A methionine sits on a helix of the antibiotic biosynthesis monooxygenase from Litoreibacter, offering a flexible, oily side chain to anything that docks there. That protein is our target, and the binder is a nanobody. All structures here are computed, as is every verdict on whether a change strengthens, weakens or preserves binding; none is measured.

Target sequence: MTTHTSDGQVAEIVTFRLKDGVSDTDYLALTHPSHAFVSYARGFVTRRLSKGADGTWTDYTIWQSLDDAKAAQADFMAQDFAPAMVGAIDGDTMRMEHQQVLWAPG

Starting nanobody: EVQLVESGGGLVQAGGSLRLSCAASGSDISKNFVGWYRQAPGKQRVVVASINSNDSTYYSNSVKGRFTISRDNAKNTVYLQMNSLKPEDTAVYYCWLMNPDFKFYWGQGTQVTVSS

Structure prediction before any mutation:
């Protein structure tokens, strides 16, 4: 058996663009408190933040379950650091979805 | 259906005050980020203020100390108290809401005009 199982794991995929006047460096600084918050959340597996050439950001997180992802989303809404992060995003561009993880190397 | 209806805008002299209201329906503001942004004609939208589900707030530097965001969860309404108004505060002010699923909503806006 060479296939690594990820049964029940979900990918949380958030894409967005920043409001005009928000630099990449400033936004990265706004995200810094979220590193520990997400890392200590129940069910956290891994996270990547990336930016495409067209200026679209992707915040990609793997959770052990959809319930864990949804609990972390609700907890995020209450965090003191979250208003500044959310305020920097162009809300018209923000999209979120969950996808079942079908395989992961390892 | 989430709906946001702004009110309270108008014409005011510099140094004056206005209070904006945003009545929400279709979503419980107590569980959401809610806030205000503004847009002057031909300009880009800029953030003004926001408040989260735990009453933590954010203010842009241009309004900090002059504007206060608040909410009344029983009335499902968000307020923006604007004091010491300046001509550069002239804009259409939009209420916005983001729910825990990261869906974003905004209203039609209310005009604020500050004359010198």
């Amino acid at each position: 058996m060479t296939t690594h199982t990820s049964d029940g794991q979900v990918a949380e995929i958030v894409t967005f663009r920043l409001k005009d006047g928000v630099s990449d460096t400033d936004y990265l600084a706004l995200t810094h408190p979220s590193h520990a918050f997400v890392s200590y959340a129940r069910g956290f597996v891994t996270r990547r933040l990336s930016k495409g050439a067209d200026g679209t950001w992707t915040d990609y997180t793997i959770w052990q379950s959809l319930d864990d992802a949804k609990a972390a989303q609700a907890d995020f809404m209450a965090q003191d650091f979250a208003p500044a992060m959310v305020g920097a995003i162009d809300g018209d561009t923000m999209r979120m979805e969950h996808q079942q993880v079908l395989w992961a190397p390892g | 259906e989430v709906q946001l209806v702004e009110s309270g805008g108008g014409l005011v002299q510099a140094g004056g005050s206005l209070r904006l209201s945003c009545a929400a329906s279709g979503s419980d503001i107590s569980k959401n980020f809610v806030g205000w942004y503004r847009q002057a004609p031909g300009k880009q939208r800029v953030v003004v203020a926001s408040i989260n589900s735990n009453d933590s707030t954010y203010y842009s530097n241009s309004v900090k100390g002059r504007f206060t965001i608040s909410r009344d969860n029983a009335k499902n309404t968000v307020y923006l108290q604007m004091n010491s108004l300046k001509p550069e505060d002239t804009a259409v002010y939009y209420c916005w809401l983001m729910n825990p699923d990261f869906k974003f909503y905004w209203g039609q806006g209310t005009q604020v005009t500050v004359s010198s």

Numbering runs sequentially along each chain, without an antibody numbering scheme. The methionine is the target's Met77, and in the starting model all three of the nanobody's binding loops, CDR1, CDR2 and CDR3, reach it. Substitutions are always in the nanobody, and each mutant is built on the current lead, initially the starting design.

If Phe33Tyr + Asn54Val + Pro100Arg is introduced, binding is predicted to weaken. In the lead, Phe33 of CDR1 rests against target Phe76, Met77, Ala82, Pro83 and Val86, a nonpolar patch that may not welcome a hydroxyl. Nanobody Asn54 touches target Ala78, and Pro100 of CDR3 makes a backbone hydrogen bond to target Gln73. The mutant cannot be placed reliably on the target, so its own contacts are unknown.

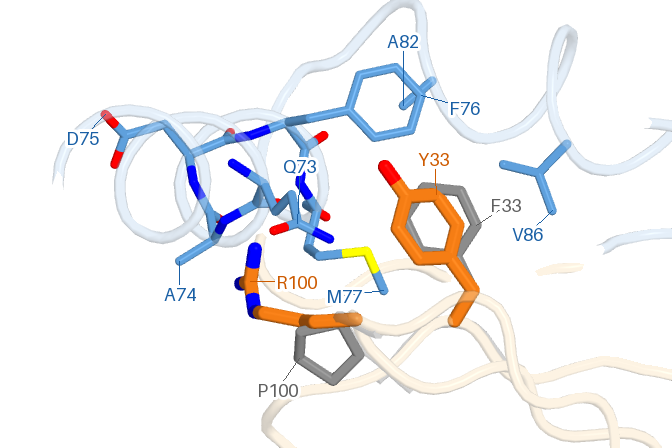
Phe33Tyr and Pro100Arg overlaid on the lead's pose near target Gln73, Phe76 and Met77, with old side chains gray, new ones orange and target residues blue. Each close-up shows one of several predicted models, with close polar atoms joined by dashes; the discussion ignores those that don't recur across predictions.

Swapped into the current lead, Asn32Glu + Phe33Gly + Ser53Asp impairs predicted binding. Nanobody Asn32 only grazes target Met77, whereas Ser53 of CDR2 hydrogen-bonds to its backbone. No dependable complex emerges, but glycine removes the entire ring at position 33, a plausible cost.

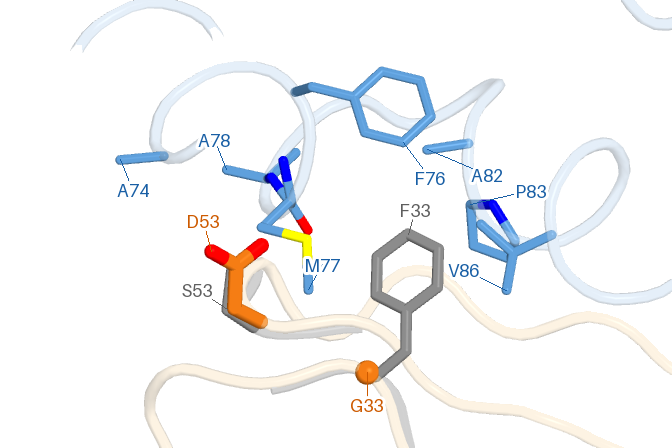
Phe33Gly and Ser53Asp overlaid on the lead's pose beside target Phe76, Met77 and Ala78.

The Asn32Asp + Phe33Tyr + Tyr58Arg mutant underperforms the current lead in modelled binding. Tyr58 of CDR2 lies against target Pro83 and Ala84, and aromatic rings generally pair well with proline. Arginine gives up that ring, though with uncertain docking and the CDR1 changes alongside, we cannot assign blame.

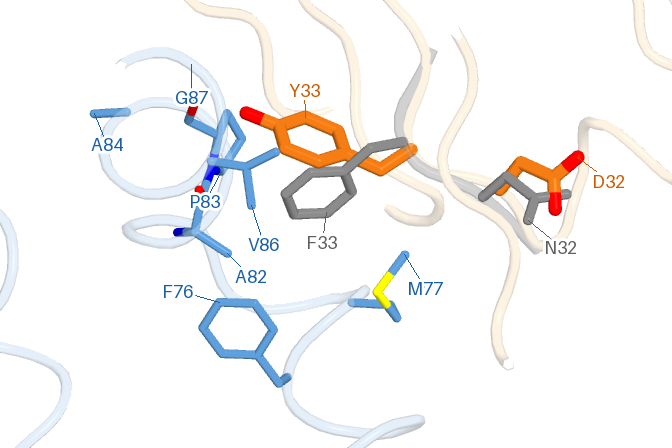
Phe33Tyr and Asn32Asp overlaid on the lead's pose near target Met77, Pro83 and Val86.

Basically, Asn54Trp + Phe102Gly pushes predicted binding downward. Phe102 of CDR3 nestles among target Val14, Phe76, Met94 and Met96, where strands, helix and loop meet. The new arrangement is unresolved, but glycine would leave that hydrophobic pocket empty, while tryptophan adds bulk beside target Ala78.

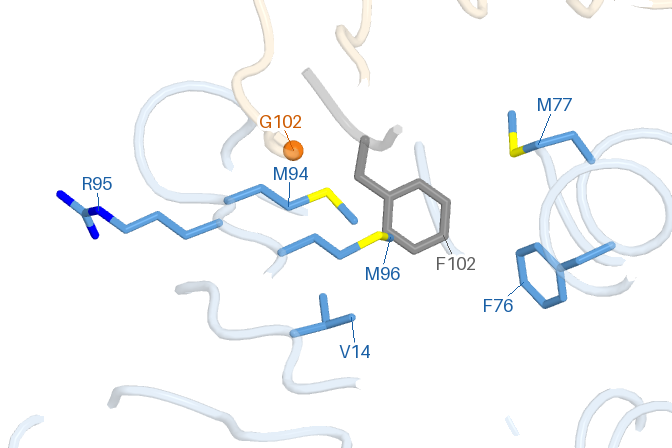
Phe102Gly among target Val14, Phe76, Met94 and Met96.

With Ser50Arg + Asp101Thr, binding is expected to weaken. Nanobody Ser50 just brushes target Pro83, and Asp101 skims target Gln73 and Met96. Such light contacts do not explain the loss, and the mutant's pose is unreliable. Arginine may simply need more room than serine leaves.

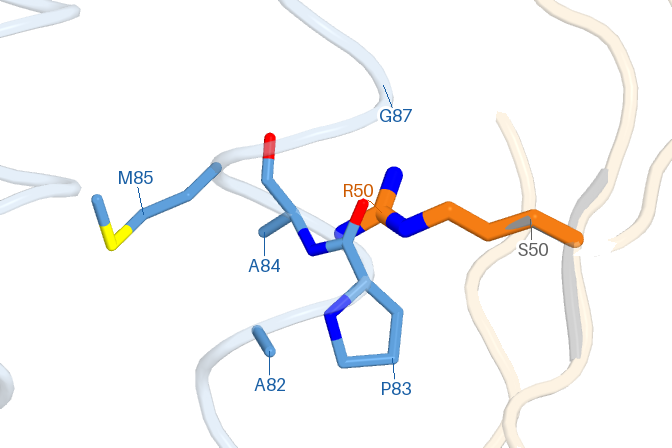
Ser50Arg overlaid on the lead's pose near target Pro83, Ala84 and Gly87.

Placed in the current lead, Asn52Ser + Pro100Ala leaves predicted binding about the same. Asn52 of CDR2 hydrogen-bonds to the target backbone at Met77 and Gln79 and touches Met77, Ala78 and Pro83, so it looks costly to shorten. Alanine could keep the backbone bond at nanobody position 100. Without a trustworthy pose, however, the contacts cannot explain the tie.

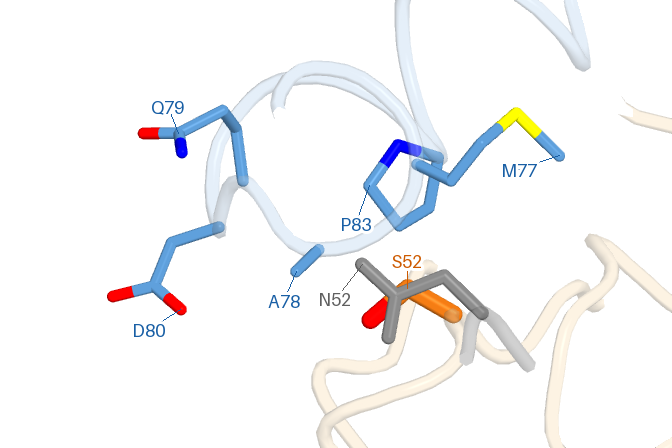
Asn52Ser beside target Met77, Ala78, Gln79 and Pro83.

The Ser53Tyr + Ser56Ile mutant falls short of the current lead in computed binding. Both nanobody serines make hydrogen bonds, Ser53 to the target's Met77 backbone and Ser56 to its loop residue Asp80. The docking is unsettled, but isoleucine's side chain cannot hydrogen-bond, and tyrosine holds its hydroxyl much farther out.

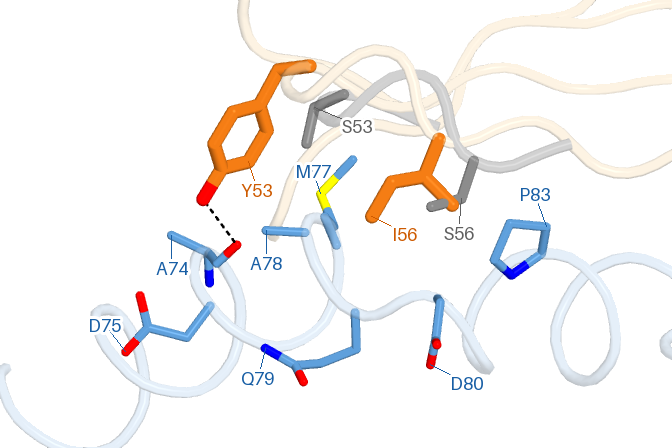
Ser53Tyr and Ser56Ile near target Met77, Ala78 and Asp80.

Ser53Ala + Phe102Asp moves predicted binding downward. Alanine deletes the hydroxyl that reaches the target's Met77 backbone, and aspartate brings charge to the oily pocket around target Val14 and Met96. Burying an unpartnered charge is expensive, though no firm model shows whether that happens here.

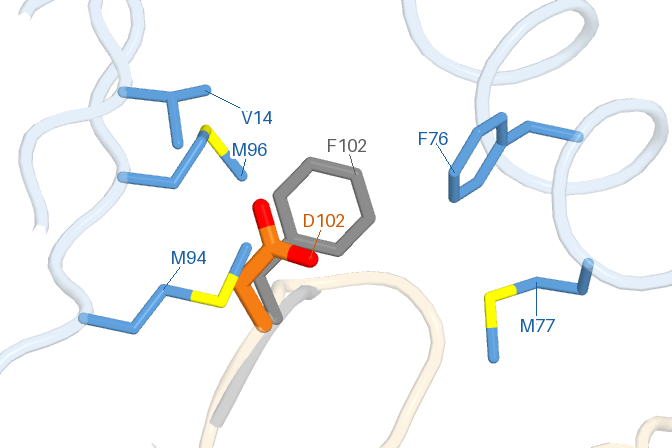
Phe102Asp overlaid on the lead's pose among target Val14, Phe76, Met94 and Met96.

If Ser56Thr + Phe102Pro + Phe104His is introduced, modelled binding weakens. Threonine retains a hydroxyl near target Asp80, but proline shortens the pocket-filling side chain and constrains CDR3. Histidine makes the ring beside target Gly91 more polar. The CDR3 changes are plausible culprits, although the mutant's position remains uncertain.

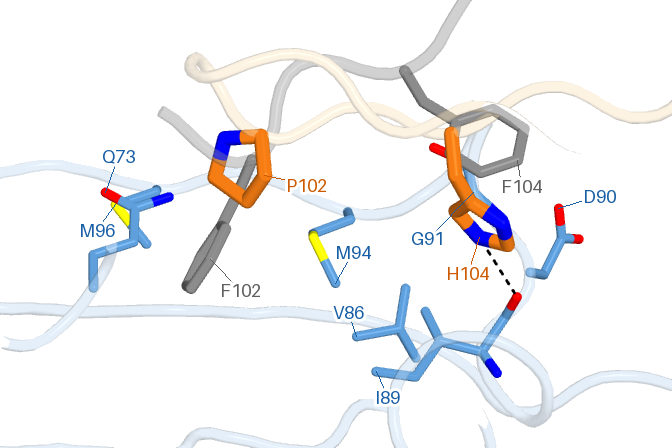
Phe102Pro and Phe104His near target Gly91, Met94 and Met96.

Swapped into the current lead, Asn52His + Ser56Gln + Tyr58Ile reduces expected binding. All three alter CDR2, which follows the target from Met77 to Ala84. Larger polar side chains may misalign its hydrogen bonds, and isoleucine removes the flat face against target Pro83. No convincing pose is available to check either idea.

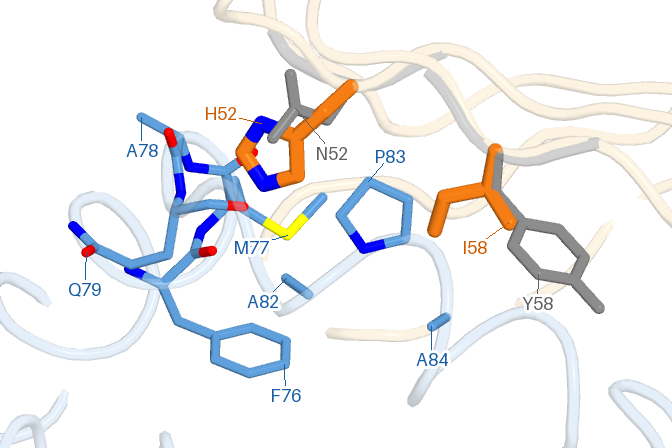
Asn52His and Tyr58Ile overlaid on the lead's pose near target Gln79, Pro83 and Ala84.

The Asn54Ala + Ser56Asn mutant outperforms the current lead in predicted binding. Nanobody Ala54 keeps the contact with target Ala78, using just a methyl group. Nanobody Asn56 hydrogen-bonds to the backbone of target Asp80, still lies against that residue, and now reaches target Pro83. Either could supply the gain, and both carry forward in the new lead.

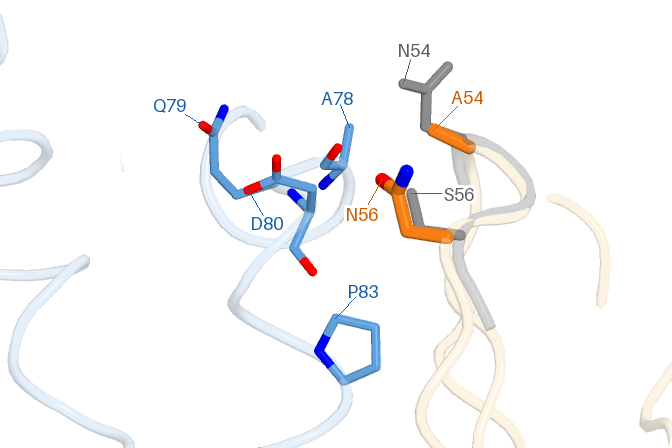
Asn54Ala and Ser56Asn beside target Ala78, Asp80 and Pro83.

Basically, Asn52Ser + Phe102Met pushes predicted binding sharply downward. In this lead, nanobody Phe102 touches target Gln73 as well as its hydrophobic pocket. Methionine is oily too, but lacks a rigid, flat ring. Since Asn52Ser earlier appeared in a tie, suspicion leans toward Phe102Met, though the background differs and the pose is doubtful.

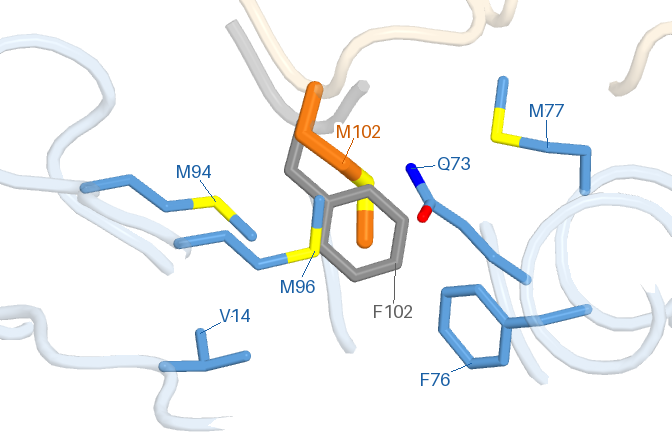
Phe102Met among target Val14, Phe76, Met94 and Met96.

Once Asn52Trp + Ala54Arg + Phe104Tyr is introduced, binding is expected to weaken greatly. The first two add bulk where CDR2 approaches target Ala78. Nanobody Phe104 contacts target Val86, Gly91 and Met94 in this lead, surroundings that may disfavor a hydroxyl. Crowding is a reasonable guess, but the complex is not modelled with any certainty.

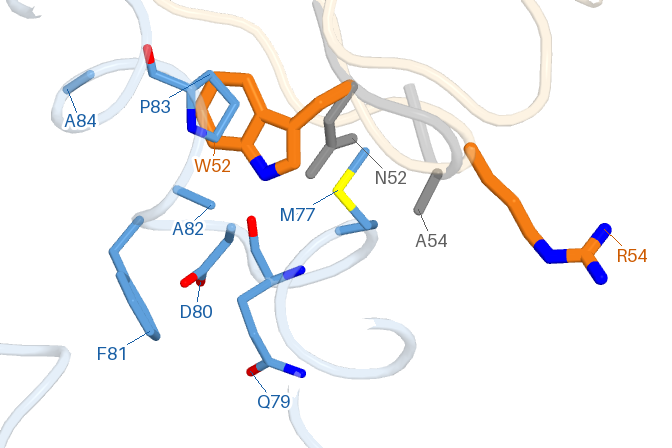
Asn52Trp and Ala54Arg overlaid on the lead's pose near target Met77, Gln79 and Pro83.

Put into the current lead, Tyr58Phe + Phe102Arg severely impairs computed binding. Position 58 retains a ring for target Pro83 and Ala84, so the more drastic change is the charge at the target's Val14 pocket. That is the likelier cause, with no secure pose to confirm it.

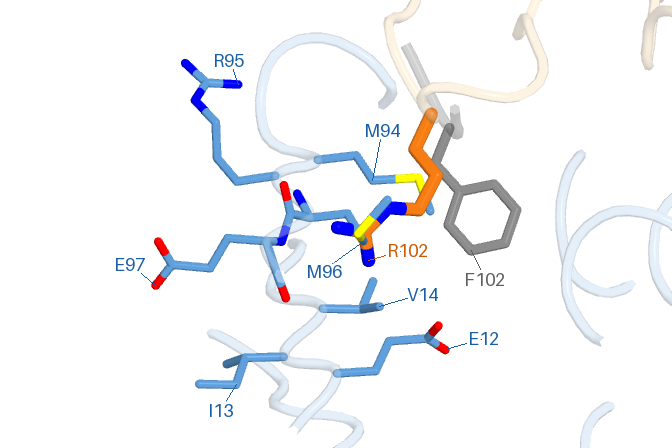
Phe102Arg overlaid on the lead's pose near target Glu12, Val14, Met94 and Met96.

The Pro100Ser + Phe102Asp + Phe104Leu mutant trails the current lead by a wide margin in predicted binding. Nanobody Pro100 touches target Met77 here, besides bonding to Gln73. The placement is unclear, but CDR3 loses a stiffening proline and both rings that meet target Met94, which probably undermines its fit.

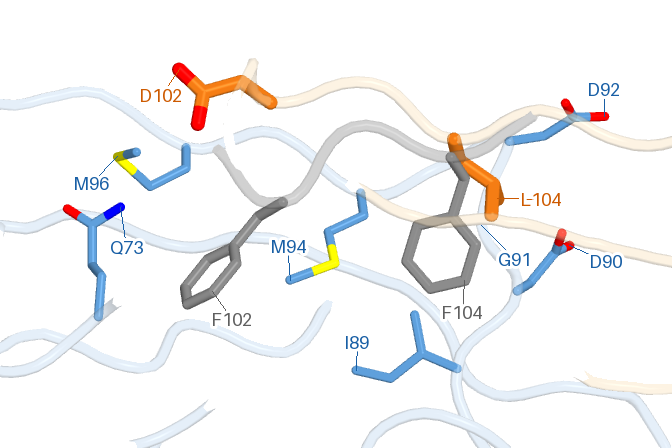
Phe102Asp and Phe104Leu overlaid on the lead's pose near target Gly91, Met94 and Met96.

Phe33Pro + Asn52Asp + Phe104Leu drives modelled binding steeply downward. Proline may distort CDR1 beside target Phe76 and Val86, and leucine again removes a CDR3 ring. Aspartate resembles asparagine in shape but cannot donate hydrogen bonds to the target's backbone carbonyls. These remain inferences, as no reliable binding mode appears.

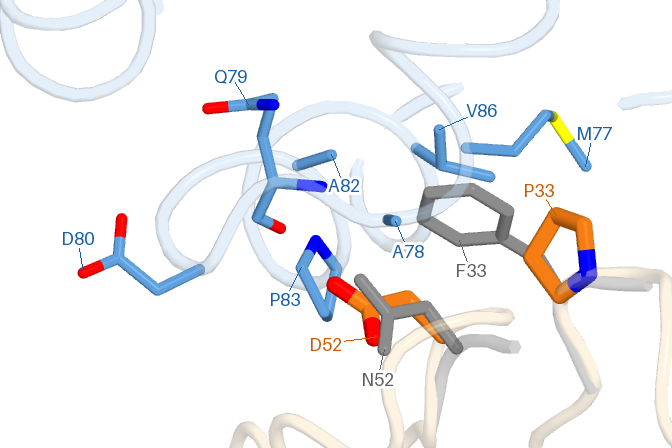
Phe33Pro and Asn52Asp overlaid on the lead's pose near target Met77, Gln79 and Val86.

If Ser53Asp + Asn56Asp is introduced, binding is predicted to become much weaker. The original side chains hydrogen-bond to the target backbone at Met77 and Asp80, respectively. The mutant's geometry is uncertain, but replacing potential donors with negative charges near carbonyl oxygens and an acidic residue could well be repulsive.

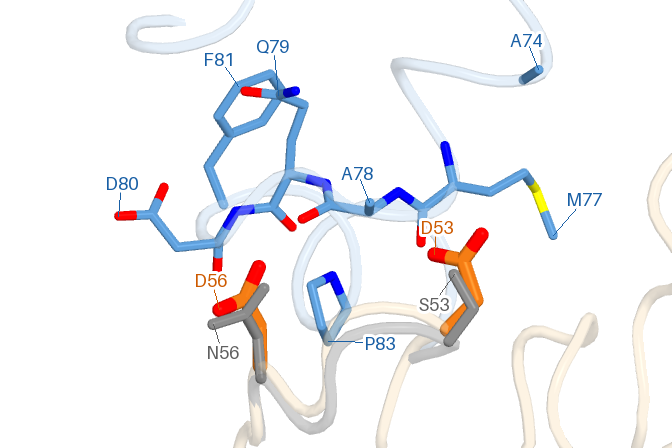
Ser53Asp and Asn56Asp overlaid on the lead's pose near target Met77, Ala78 and Asp80.

Swapped into the current lead, Phe33Ile + Asn52Ser + Asn56Ser greatly boosts predicted binding. Nanobody Ile33 keeps target Phe76, Met77, Ala82 and Val86 but lets go of Pro83. Nanobody Ser52 loses asparagine's hydrogen bonds while still touching target Ala78 and Pro83. Position 56, serine once more, retains only its packing against target Asp80.

Meanwhile, unchanged neighbors gain contacts: nanobody Ser50 settles against target Pro83, and Ser53 against target Met77, with a new hydrogen bond to the target's Ala78 backbone. Smaller side chains may let CDR2 sit closer, although no substitution can be credited alone. This mutant becomes the lead.

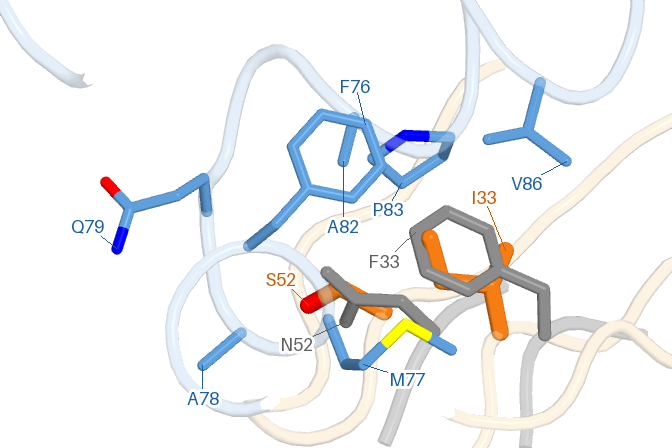
Phe33Ile and Asn52Ser beside target Phe76, Met77, Ala78, Pro83 and Val86.

The Ser50Asp + Ser52Gly mutant falls far below the current lead in expected binding. Nanobody Ser50 now hydrogen-bonds to the backbone of target Pro83, whose carbonyl needs a donor that aspartate lacks. Glycine removes the side chain touching target Ala78 and Pro83. Either could matter; the docking is too uncertain to tell, and the lead stays.

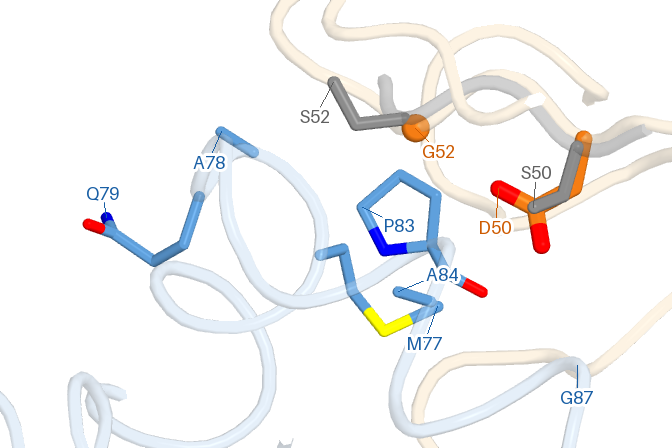
Ser50Asp and Ser52Gly overlaid on the lead's pose near target Ala78, Pro83 and Ala84.

The best design overall therefore carries Phe33Ile + Asn52Ser + Asn54Ala, with position 56 back at its original serine. Its predicted binding is far better than the start's, and its interface is modelled with confidence.

Final nanobody: EVQLVESGGGLVQAGGSLRLSCAASGSDISKNIVGWYRQAPGKQRVVVASISSADSTYYSNSVKGRFTISRDNAKNTVYLQMNSLKPEDTAVYYCWLMNPDFKFYWGQGTQVTVSS

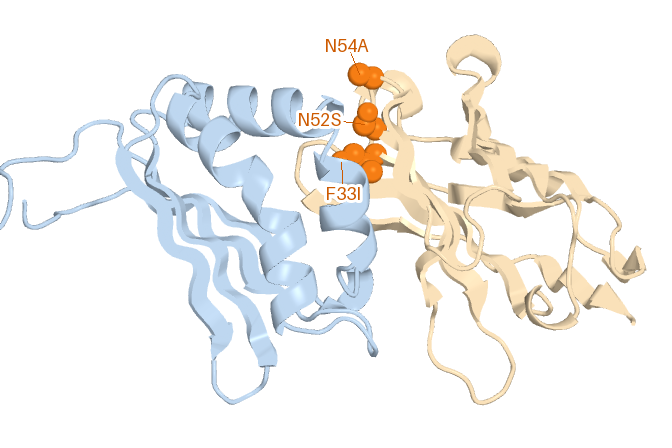
The whole final complex, with the target pale blue, the nanobody pale orange and side chains that differ from the start shown as orange spheres.

What does this target want? The predictions favor a hydrophobic core: nanobody Ile33 and Met98 against target Met77 and Val86, Phe104 beside target Val86, Ile89 and Met94, and Phe102 in the pocket of target Val14, Phe76, Met94 and Met96. Every mutant replacing Phe102 fares worse, although each also changes something else.

Along the target from Met77 to Ala84, they favor a compact CDR2: Ser50 and Ser53 hydrogen-bonding to the backbone, small residues at 52 and 54, serine or asparagine at 56, and the Tyr58 ring against target Pro83. The framework adds Trp106 beside target Gly91 and Asp92, and a salt bridge from Arg45 to target Asp90. Those two positions, like nanobody Trp96 and Met98, are never varied, so their preferences are untested.

The predictions argue against emptying or charging the hydrophobic sites, crowding CDR2, and placing acidic side chains against the target's backbone carbonyls. They favor a close fit around target Met77, even at the price of some individual hydrogen bonds.